The target is an SCP2 sterol-binding domain-containing protein from a Candidatus Jordarchaeia archaeon.

Target sequence: MMATIEQADACFHHSVKRMKALSEEGYGEGWEPFKMCFWMKDLNRGYLLKFKENGILEDSEIVTKEPTDVSAVVIMTSDDWVGQHTKEVDLAEKYYSGEMKIKGDVAALQRYKTFASYEPYYPPGHPKYKGESG

Starting minibinder: GEIKLEFSPEELFLLYIEIERYLKNGKKDEEARERIEKKAEKVEKEYEKYKNQKLDSSERDLFRWVLYGYEKVKQ

The two are predicted to dock like this:
């Protein structure tokens, strides 16, 4: 059950908007700059985040090649990517079980989770999607 | 010189996850608690040794997340 590129991208765009606002509130105070990428091994597609000092989200990008110039790459599936947005999947548990791999700085995943929404998000095309006005 | 740490970042992160699982499960798993205590006490000693030295913020955060979680285990 592979998510579509459209679903995975929608999750990324939704999370970037929210994280940008939260990152400016000081939750990452003291952090050095870092970059991380969530790489969808089943889609050959990645979601790159660039944080400057103090965890402020500076830039975001969709990439089609796994980057090598980042602090961390999280190797995962598109189903797990969508699932963490719907709150059906906990990425830390996936790492602990060995189902998900992290290349580089493992702290990056936990820092990302600092900005995670508490509310589920269902992208367009997901069975539970209710539309923007609903 | 270079700081040589006993616990790798990966080991610290895995311990942090073990602690969070134990707490989520209502602190009922005695075997998990024993594994956590054994490792976390060593992490406490290592952090006390290096806390005033130059750790990068990633290393410092991993130590702090483990130790903060361990305080909840002890409660």
């Amino acid at each position: 059950m592979m998510a579509t590129i459209e679903q995975a991208d929608a999750c990324f765009h939704h999370s970037v908007k929210r994280m940008k606002a939260l990152s400016e509130e000081g939750y990452g105070e003291g952090w050095e700059p870092f970059k991380m990428c969530f790489w969808m091994k089943d889609l050959n597609r990645g979601y790159l985040l660039k944080f400057k000092e103090n965890g402020i989200l500076e830039d975001s990008e969709i990439v089609t090649k796994e980057p090598t110039d980042v602090s961390a790459v999280v190797i995962m599936t598109s189903d797990d990517w969508v699932g963490q947005h719907t709150k059906e999947v906990d990425l830390a548990e996936k790492y602990y079980s060995g189902e998900m791999k992290i290349k580089g700085d493992v702290a990056a995943l936990q820092r990302y989770k600092t900005f995670a929404s508490y509310e589920p998000y269902y992208p367009p095309g997901h069975p539970k999607y209710k539309g923007e006005s609903g | 010189g270079e700081i040589k740490l006993e616990f790798s970042p990966e080991e610290l992160f895995l311990l942090y996850i073990e602690i969070e699982r134990y707490l989520k499960n209502g602190k009922k798993d005695e075997e998990a608690r024993e594994r956590i205590e054994k490792k976390a006490e060593k992490v406490e000693k290592e952090y006390e040794k290096y806390k005033n030295q130059k750790l990068d913020s990633s290393e410092r955060d991993l130590f702090r997340w483990v130790l903060y979680g361990y305080e909840k285990v002890k409660q």

Every structure and outcome here is a computed prediction, not a laboratory measurement.

## Step 1

What should we expect from editing binder Phe13 to Leu and Trp65 to Phe? Phe13 rests against target Tyr95, Val106 and Leu109, and Trp65 against target Ala107, Gln110 and Arg111.

Binding is expected to diminish, so the starting design remains the parent for further edits. Phe65 trades target Ala107 for Trp31, while Leu13 no longer reaches target Leu109, perhaps leaving that hydrophobic patch underfilled.

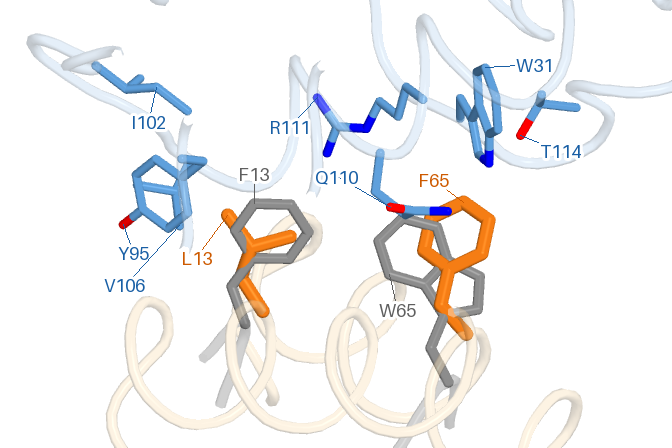
Phe13 to Leu and Trp65 to Phe near target Trp31, Tyr95, Val106 and Gln110, with old side chains gray, new ones orange and target residues blue. Throughout, dashed lines are the polar contacts of just the one model drawn; the text goes by what most predictions agree on, which may be fewer bonds.

## Step 2

How does complex formation respond to Tyr16 to Gln and Arg21 to Val? Tyr16 hydrogen-bonds to target Gln110, while Arg21 lies against target Tyr96 and salt-bridges to Glu93.

It is predicted to be strongly disfavoured, with no reliable pose. Valine may be too short to replace arginine's contacts, though either edit could be responsible.

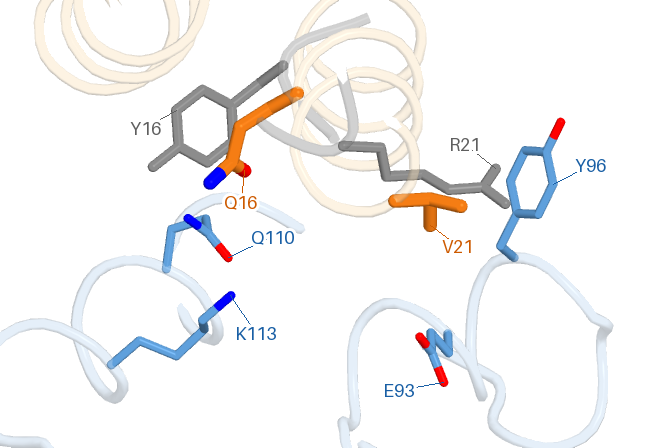
Tyr16 to Gln and Arg21 to Val near target Glu93, Tyr96 and Gln110.

## Step 3

What happens to the bound state if Phe13 to Leu and Trp65 to Phe are joined by Tyr50 to Lys? Tyr50, on the binder's second helix, has no lasting target contact.

The modelled complex is greatly destabilised and its arrangement uncertain. Only Lys50 distinguishes this from step 1, so Tyr50 may support the binder's own fold.

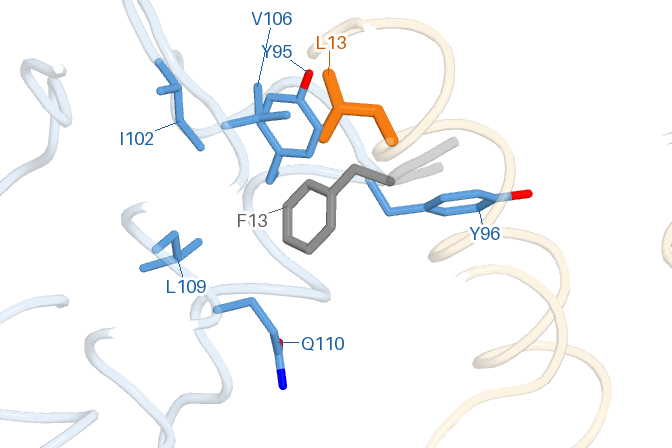
Phe13 to Leu, overlaid on the parent's pose, near target Tyr95, Val106 and Leu109.

## Step 4

Is binding lost with Leu14 to Asp and Ile17 to Val? Both sit on the binder's first helix against target Tyr96, with Leu14 also touching target Tyr95 and Ile17 target Ala92.

Yes, predicted binding declines sharply, and no dependable pose emerges. Burying a charge against aromatic rings is probably costly, and valine offers less packing surface.

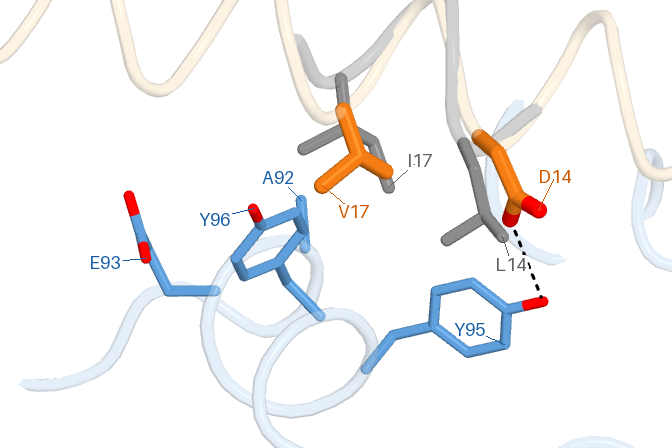
Leu14 to Asp and Ile17 to Val near target Ala92, Tyr95 and Tyr96.

## Step 5

What is the expected effect of Tyr16 to Leu, Glu30 to Lys and Trp65 to Phe? Tyr16 and Trp65 both meet target Gln110, while binder Glu30 makes no regular target contact.

They are expected to enhance binding, and this design becomes the parent. Leu16 leans on target Gln110 without a hydrogen bond, Phe65 meets target Trp31, Gln110 and Arg111, and binder Glu20 gains a salt bridge to target Lys113. Smaller side chains may let the helices settle better, but no edit is tested alone.

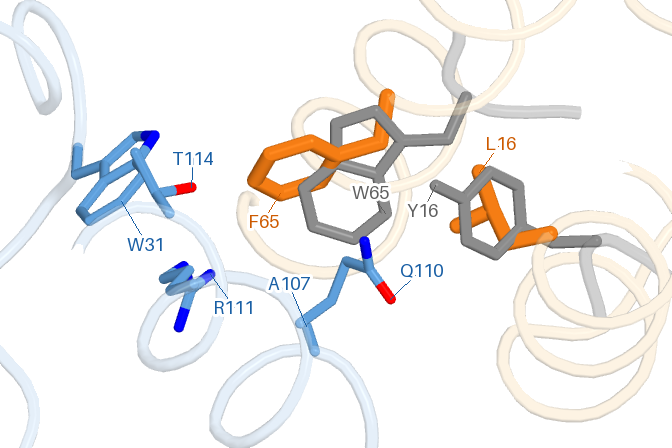
Tyr16 to Leu and Trp65 to Phe near target Trp31, Gln110 and Arg111.

## Step 6

How does the complex fare with Ile17 to Val and Asp61 to Glu? Ile17 touches target Ala92 and Tyr96, and Asp61, on the binder's third helix, salt-bridges to target Arg111.

Its formation is predicted to be heavily disfavoured, with no clear placement. Both edits preserve chemistry but change length, suggesting that at least one site needs a precise fit.

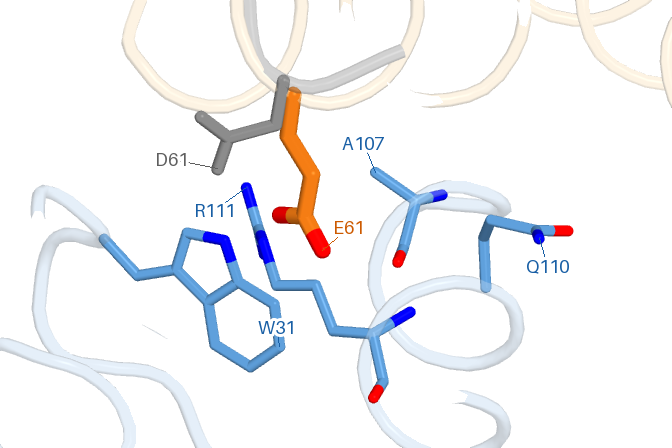
Asp61 to Glu, overlaid on the parent's pose, near target Trp31 and Arg111.

## Step 7

How do Leu16 to Val, Asn25 to Glu and Glu71 to Arg affect the bound state? Of these, only Leu16 consistently touches the target, at Gln110.

The modelled state is essentially unaltered, and the parent stays. Val16 still meets target Gln110, which now hydrogen-bonds to binder Glu20. The new charges find no lasting partners, which may explain the tolerance.

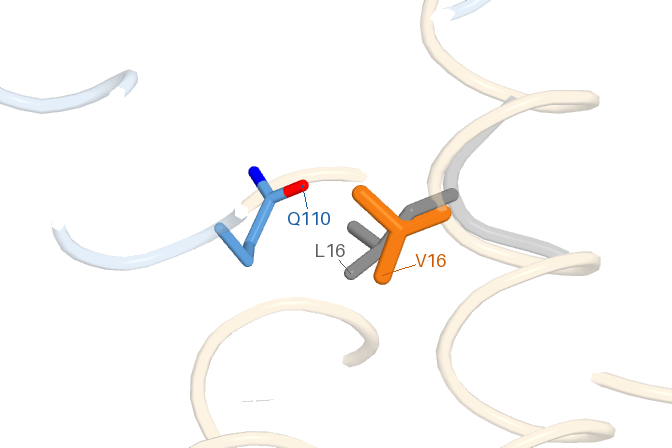
Leu16 to Val beside target Gln110.

## Step 8

Do Ser58 to Asp and Leu62 to Met cost any binding? Ser58 hydrogen-bonds to target Asp105, and Leu62 nestles against target Ala107 and Gln110.

Yes, predicted binding falls steeply, leaving no trustworthy pose. Asp58 would plausibly repel target Asp105, though methionine may contribute too.

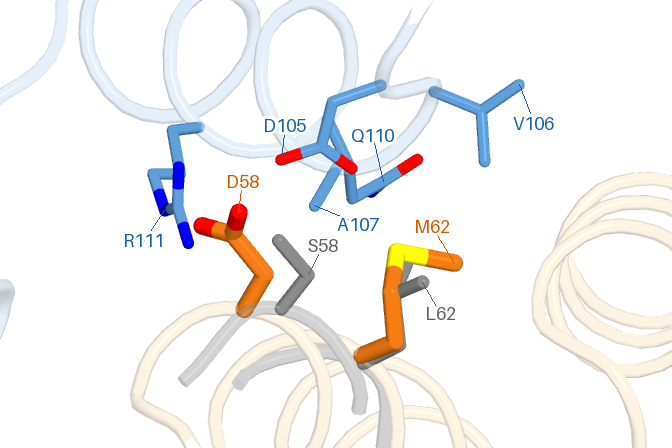
Ser58 to Asp and Leu62 to Met, overlaid on the parent's pose, near target Asp105, Ala107 and Gln110.

## Step 9

What should Ile17 to Leu and Phe65 to Ile do to binding? Ile17 contacts target Ala92 and Tyr96, and Phe65 target Trp31, Gln110 and Arg111.

They are expected to diminish it greatly, and the binder's position is unresolved. Both sites stay hydrophobic, so shape probably matters, whether isoleucine's branching at 17 or the flat ring at 65.

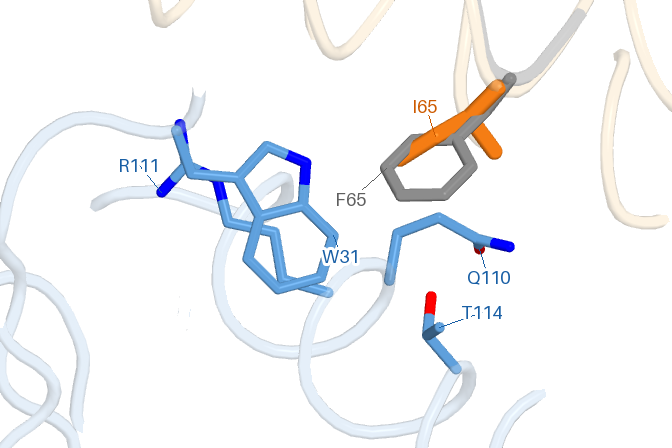
Phe65 to Ile, overlaid on the parent's pose, near target Trp31, Gln110 and Arg111.

## Step 10

What do Asp61 to Ser and Leu62 to Val mean for complex formation? Asp61 pairs with target Arg111, and Leu62 touches target Ala107 and Gln110.

It is predicted to be strongly disfavoured, without a convincing pose. Serine cannot form the salt bridge, and valine may fall short of the target helix.

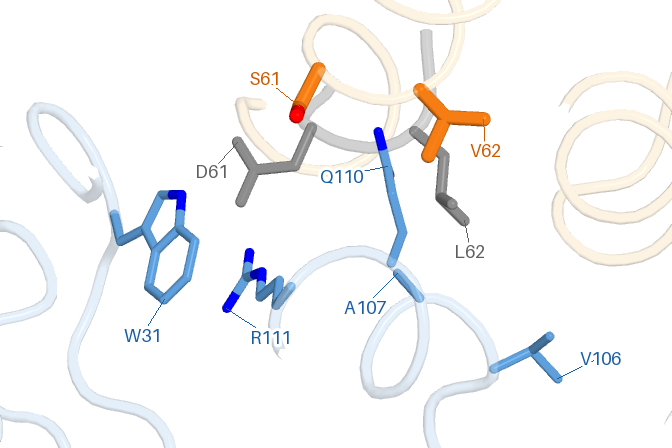
Asp61 to Ser and Leu62 to Val near target Ala107, Gln110 and Arg111.

## Step 11

How does the bound state respond to Pro9 to Val, Glu10 to Asp and Ile17 to Val? Pro9 and Glu10 graze target Val106, Glu10 also brushes target Tyr95, and Ile17 meets target Ala92 and Tyr96.

It is severely destabilised in the prediction, with no settled arrangement. Val17 recurs from steps 4 and 6, making it a suspect, though always alongside other edits.

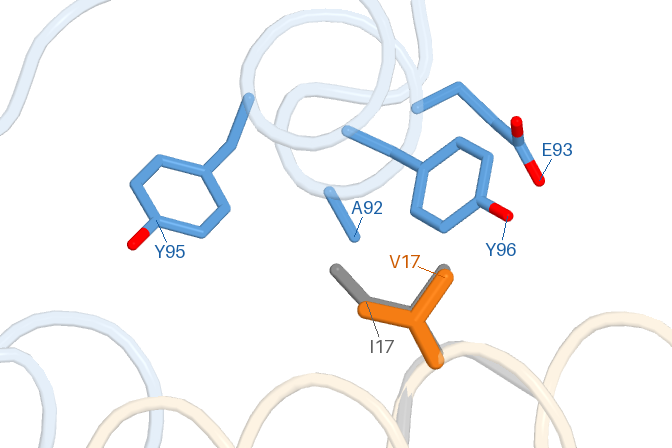
Ile17 to Val, overlaid on the parent's pose, near target Ala92 and Tyr96.

## Step 12

Is binding lost with Arg60 to His and Asp61 to Ile? Arg60 hydrogen-bonds to the backbone of Gly30 in a target loop, and Asp61 pairs with target Arg111.

Yes, predicted binding drops sharply, and the pose is unreliable. Histidine may not reach the loop, and isoleucine offers target Arg111 no countercharge.

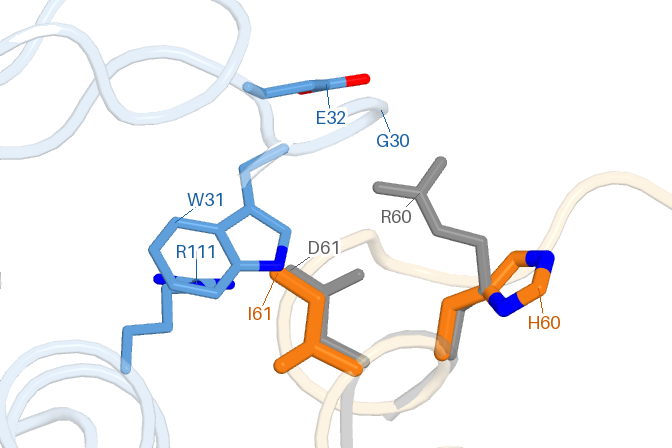
Arg60 to His and Asp61 to Ile, overlaid on the parent's pose, near target Gly30 and Arg111.

## Step 13

What effect should Arg60 to Asp and Phe65 to Leu have? Arg60 reaches target Gly30, while Phe65 lies against target Trp31, Gln110 and Arg111.

Binding is expected to diminish greatly, with no credible placement. Asp60 might repel nearby target Glu32, and Leu65, like Ile65, lacks a ring to lay against target Trp31.

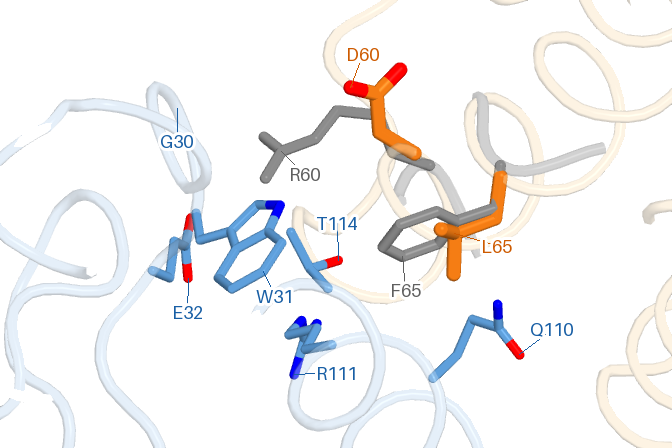
Arg60 to Asp and Phe65 to Leu, overlaid on the parent's pose, near target Gly30, Trp31 and Glu32.

## Step 14

How does complex formation change with Arg21 to Tyr and Val43 to Ala? Arg21 touches target Tyr96 and salt-bridges to Glu93, while Val43 has no persistent target contact.

It is predicted to be favoured, making this the new parent. Tyr21 lies against target Asp90, Ala92 and Tyr96, hydrogen-bonding to Asp90 and the Glu93 backbone. This broad, partly polar fit plausibly outweighs the lost salt bridge, although Ala43 could help indirectly.

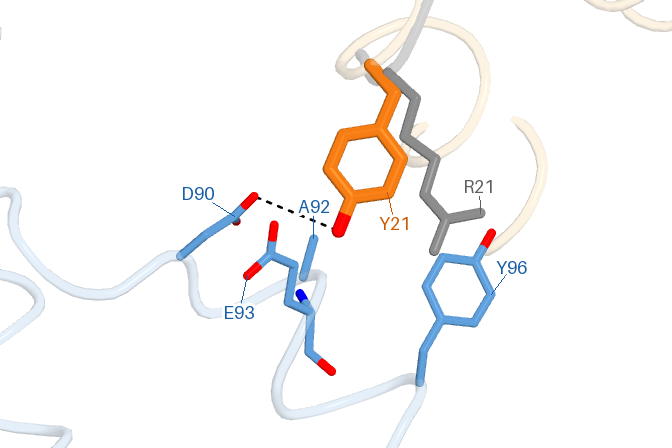
Arg21 to Tyr near target Asp90, Ala92, Glu93 and Tyr96.

## Step 15

What is the impact of Glu10 to Ala and Phe13 to Tyr on the bound state? Glu10 skims target Val106, while Phe13 now sits among target Tyr95, Ile102, Val106, Leu109 and Gln110.

The modelled complex is greatly destabilised and has no dependable pose. This largely hydrophobic pocket may not accommodate a hydroxyl, though the effect of Ala10 is not separated out.

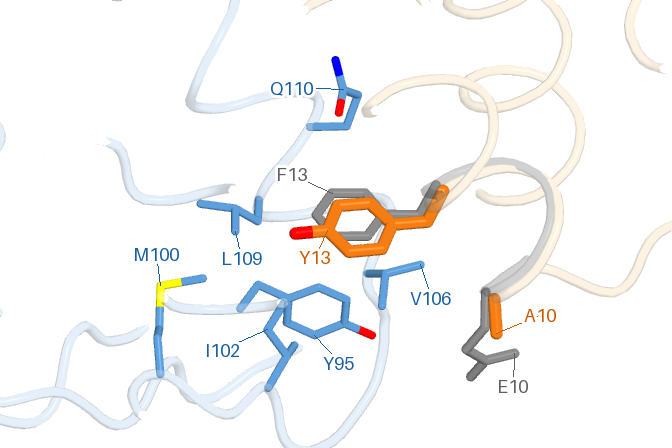
Glu10 to Ala and Phe13 to Tyr, overlaid on the parent's pose, near target Tyr95, Ile102, Val106 and Leu109.

## Step 16

Do Pro9 to Ala and Phe13 to Leu cost any binding? Pro9 lightly brushes target Val106, and Phe13 fills the pocket beside it.

Yes, predicted binding declines steeply. Ala9 still grazes target Val106, but Leu13 keeps only target Tyr95 and Val106, losing Ile102, Leu109 and Gln110. As in step 1, leucine seems too small.

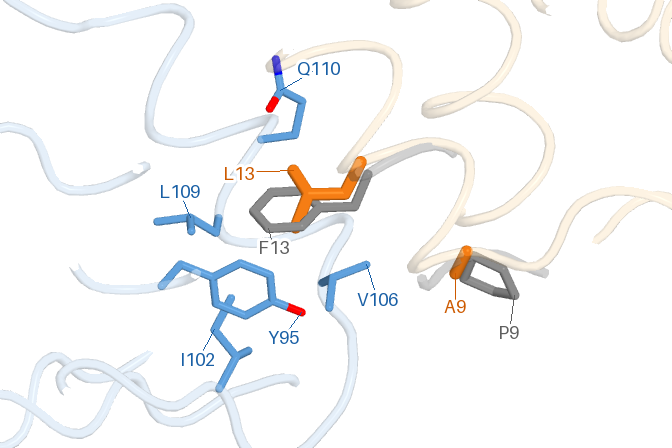
Pro9 to Ala and Phe13 to Leu near target Tyr95, Ile102, Val106 and Leu109.

## The design and its target

The best design comes from step 14 and is predicted to bind far better than the start. It carries Tyr16 to Leu, Arg21 to Tyr, Glu30 to Lys, Val43 to Ala and Trp65 to Phe.

Final sequence: GEIKLEFSPEELFLLLIEIEYYLKNGKKDKEARERIEKKAEKAEKEYEKYKNQKLDSSERDLFRFVLYGYEKVKQ

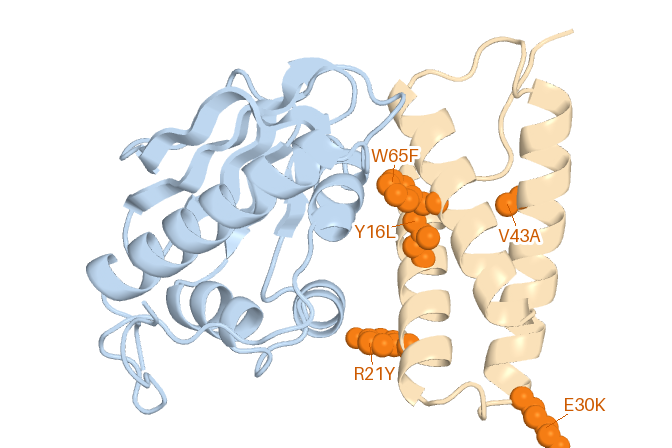
The final complex, with the target pale blue, the binder pale orange and side chains that differ from the start as orange spheres.

On the binder's first helix, the predictions favour Phe13 in the target's hydrophobic pocket, Leu14 and Ile17 against target Tyr96, and Tyr21 beside target Asp90 and Ala92. Leucine or valine suits position 16, and Glu20 pairs with target Lys113.

On the third helix, they favour Ser58 facing target Asp105, Arg60 reaching target Gly30, Asp61 opposite target Arg111, Leu62 against target Ala107, and an aromatic ring at 65 beside target Trp31.

Since the edits come in groups, individual preferences are inferences. The predictions argue against acids at binder positions 14, 58 and 60, lysine at 50, non-aromatic residues at 65, and even conservative replacements of Phe13, Ile17, Asp61 or Leu62.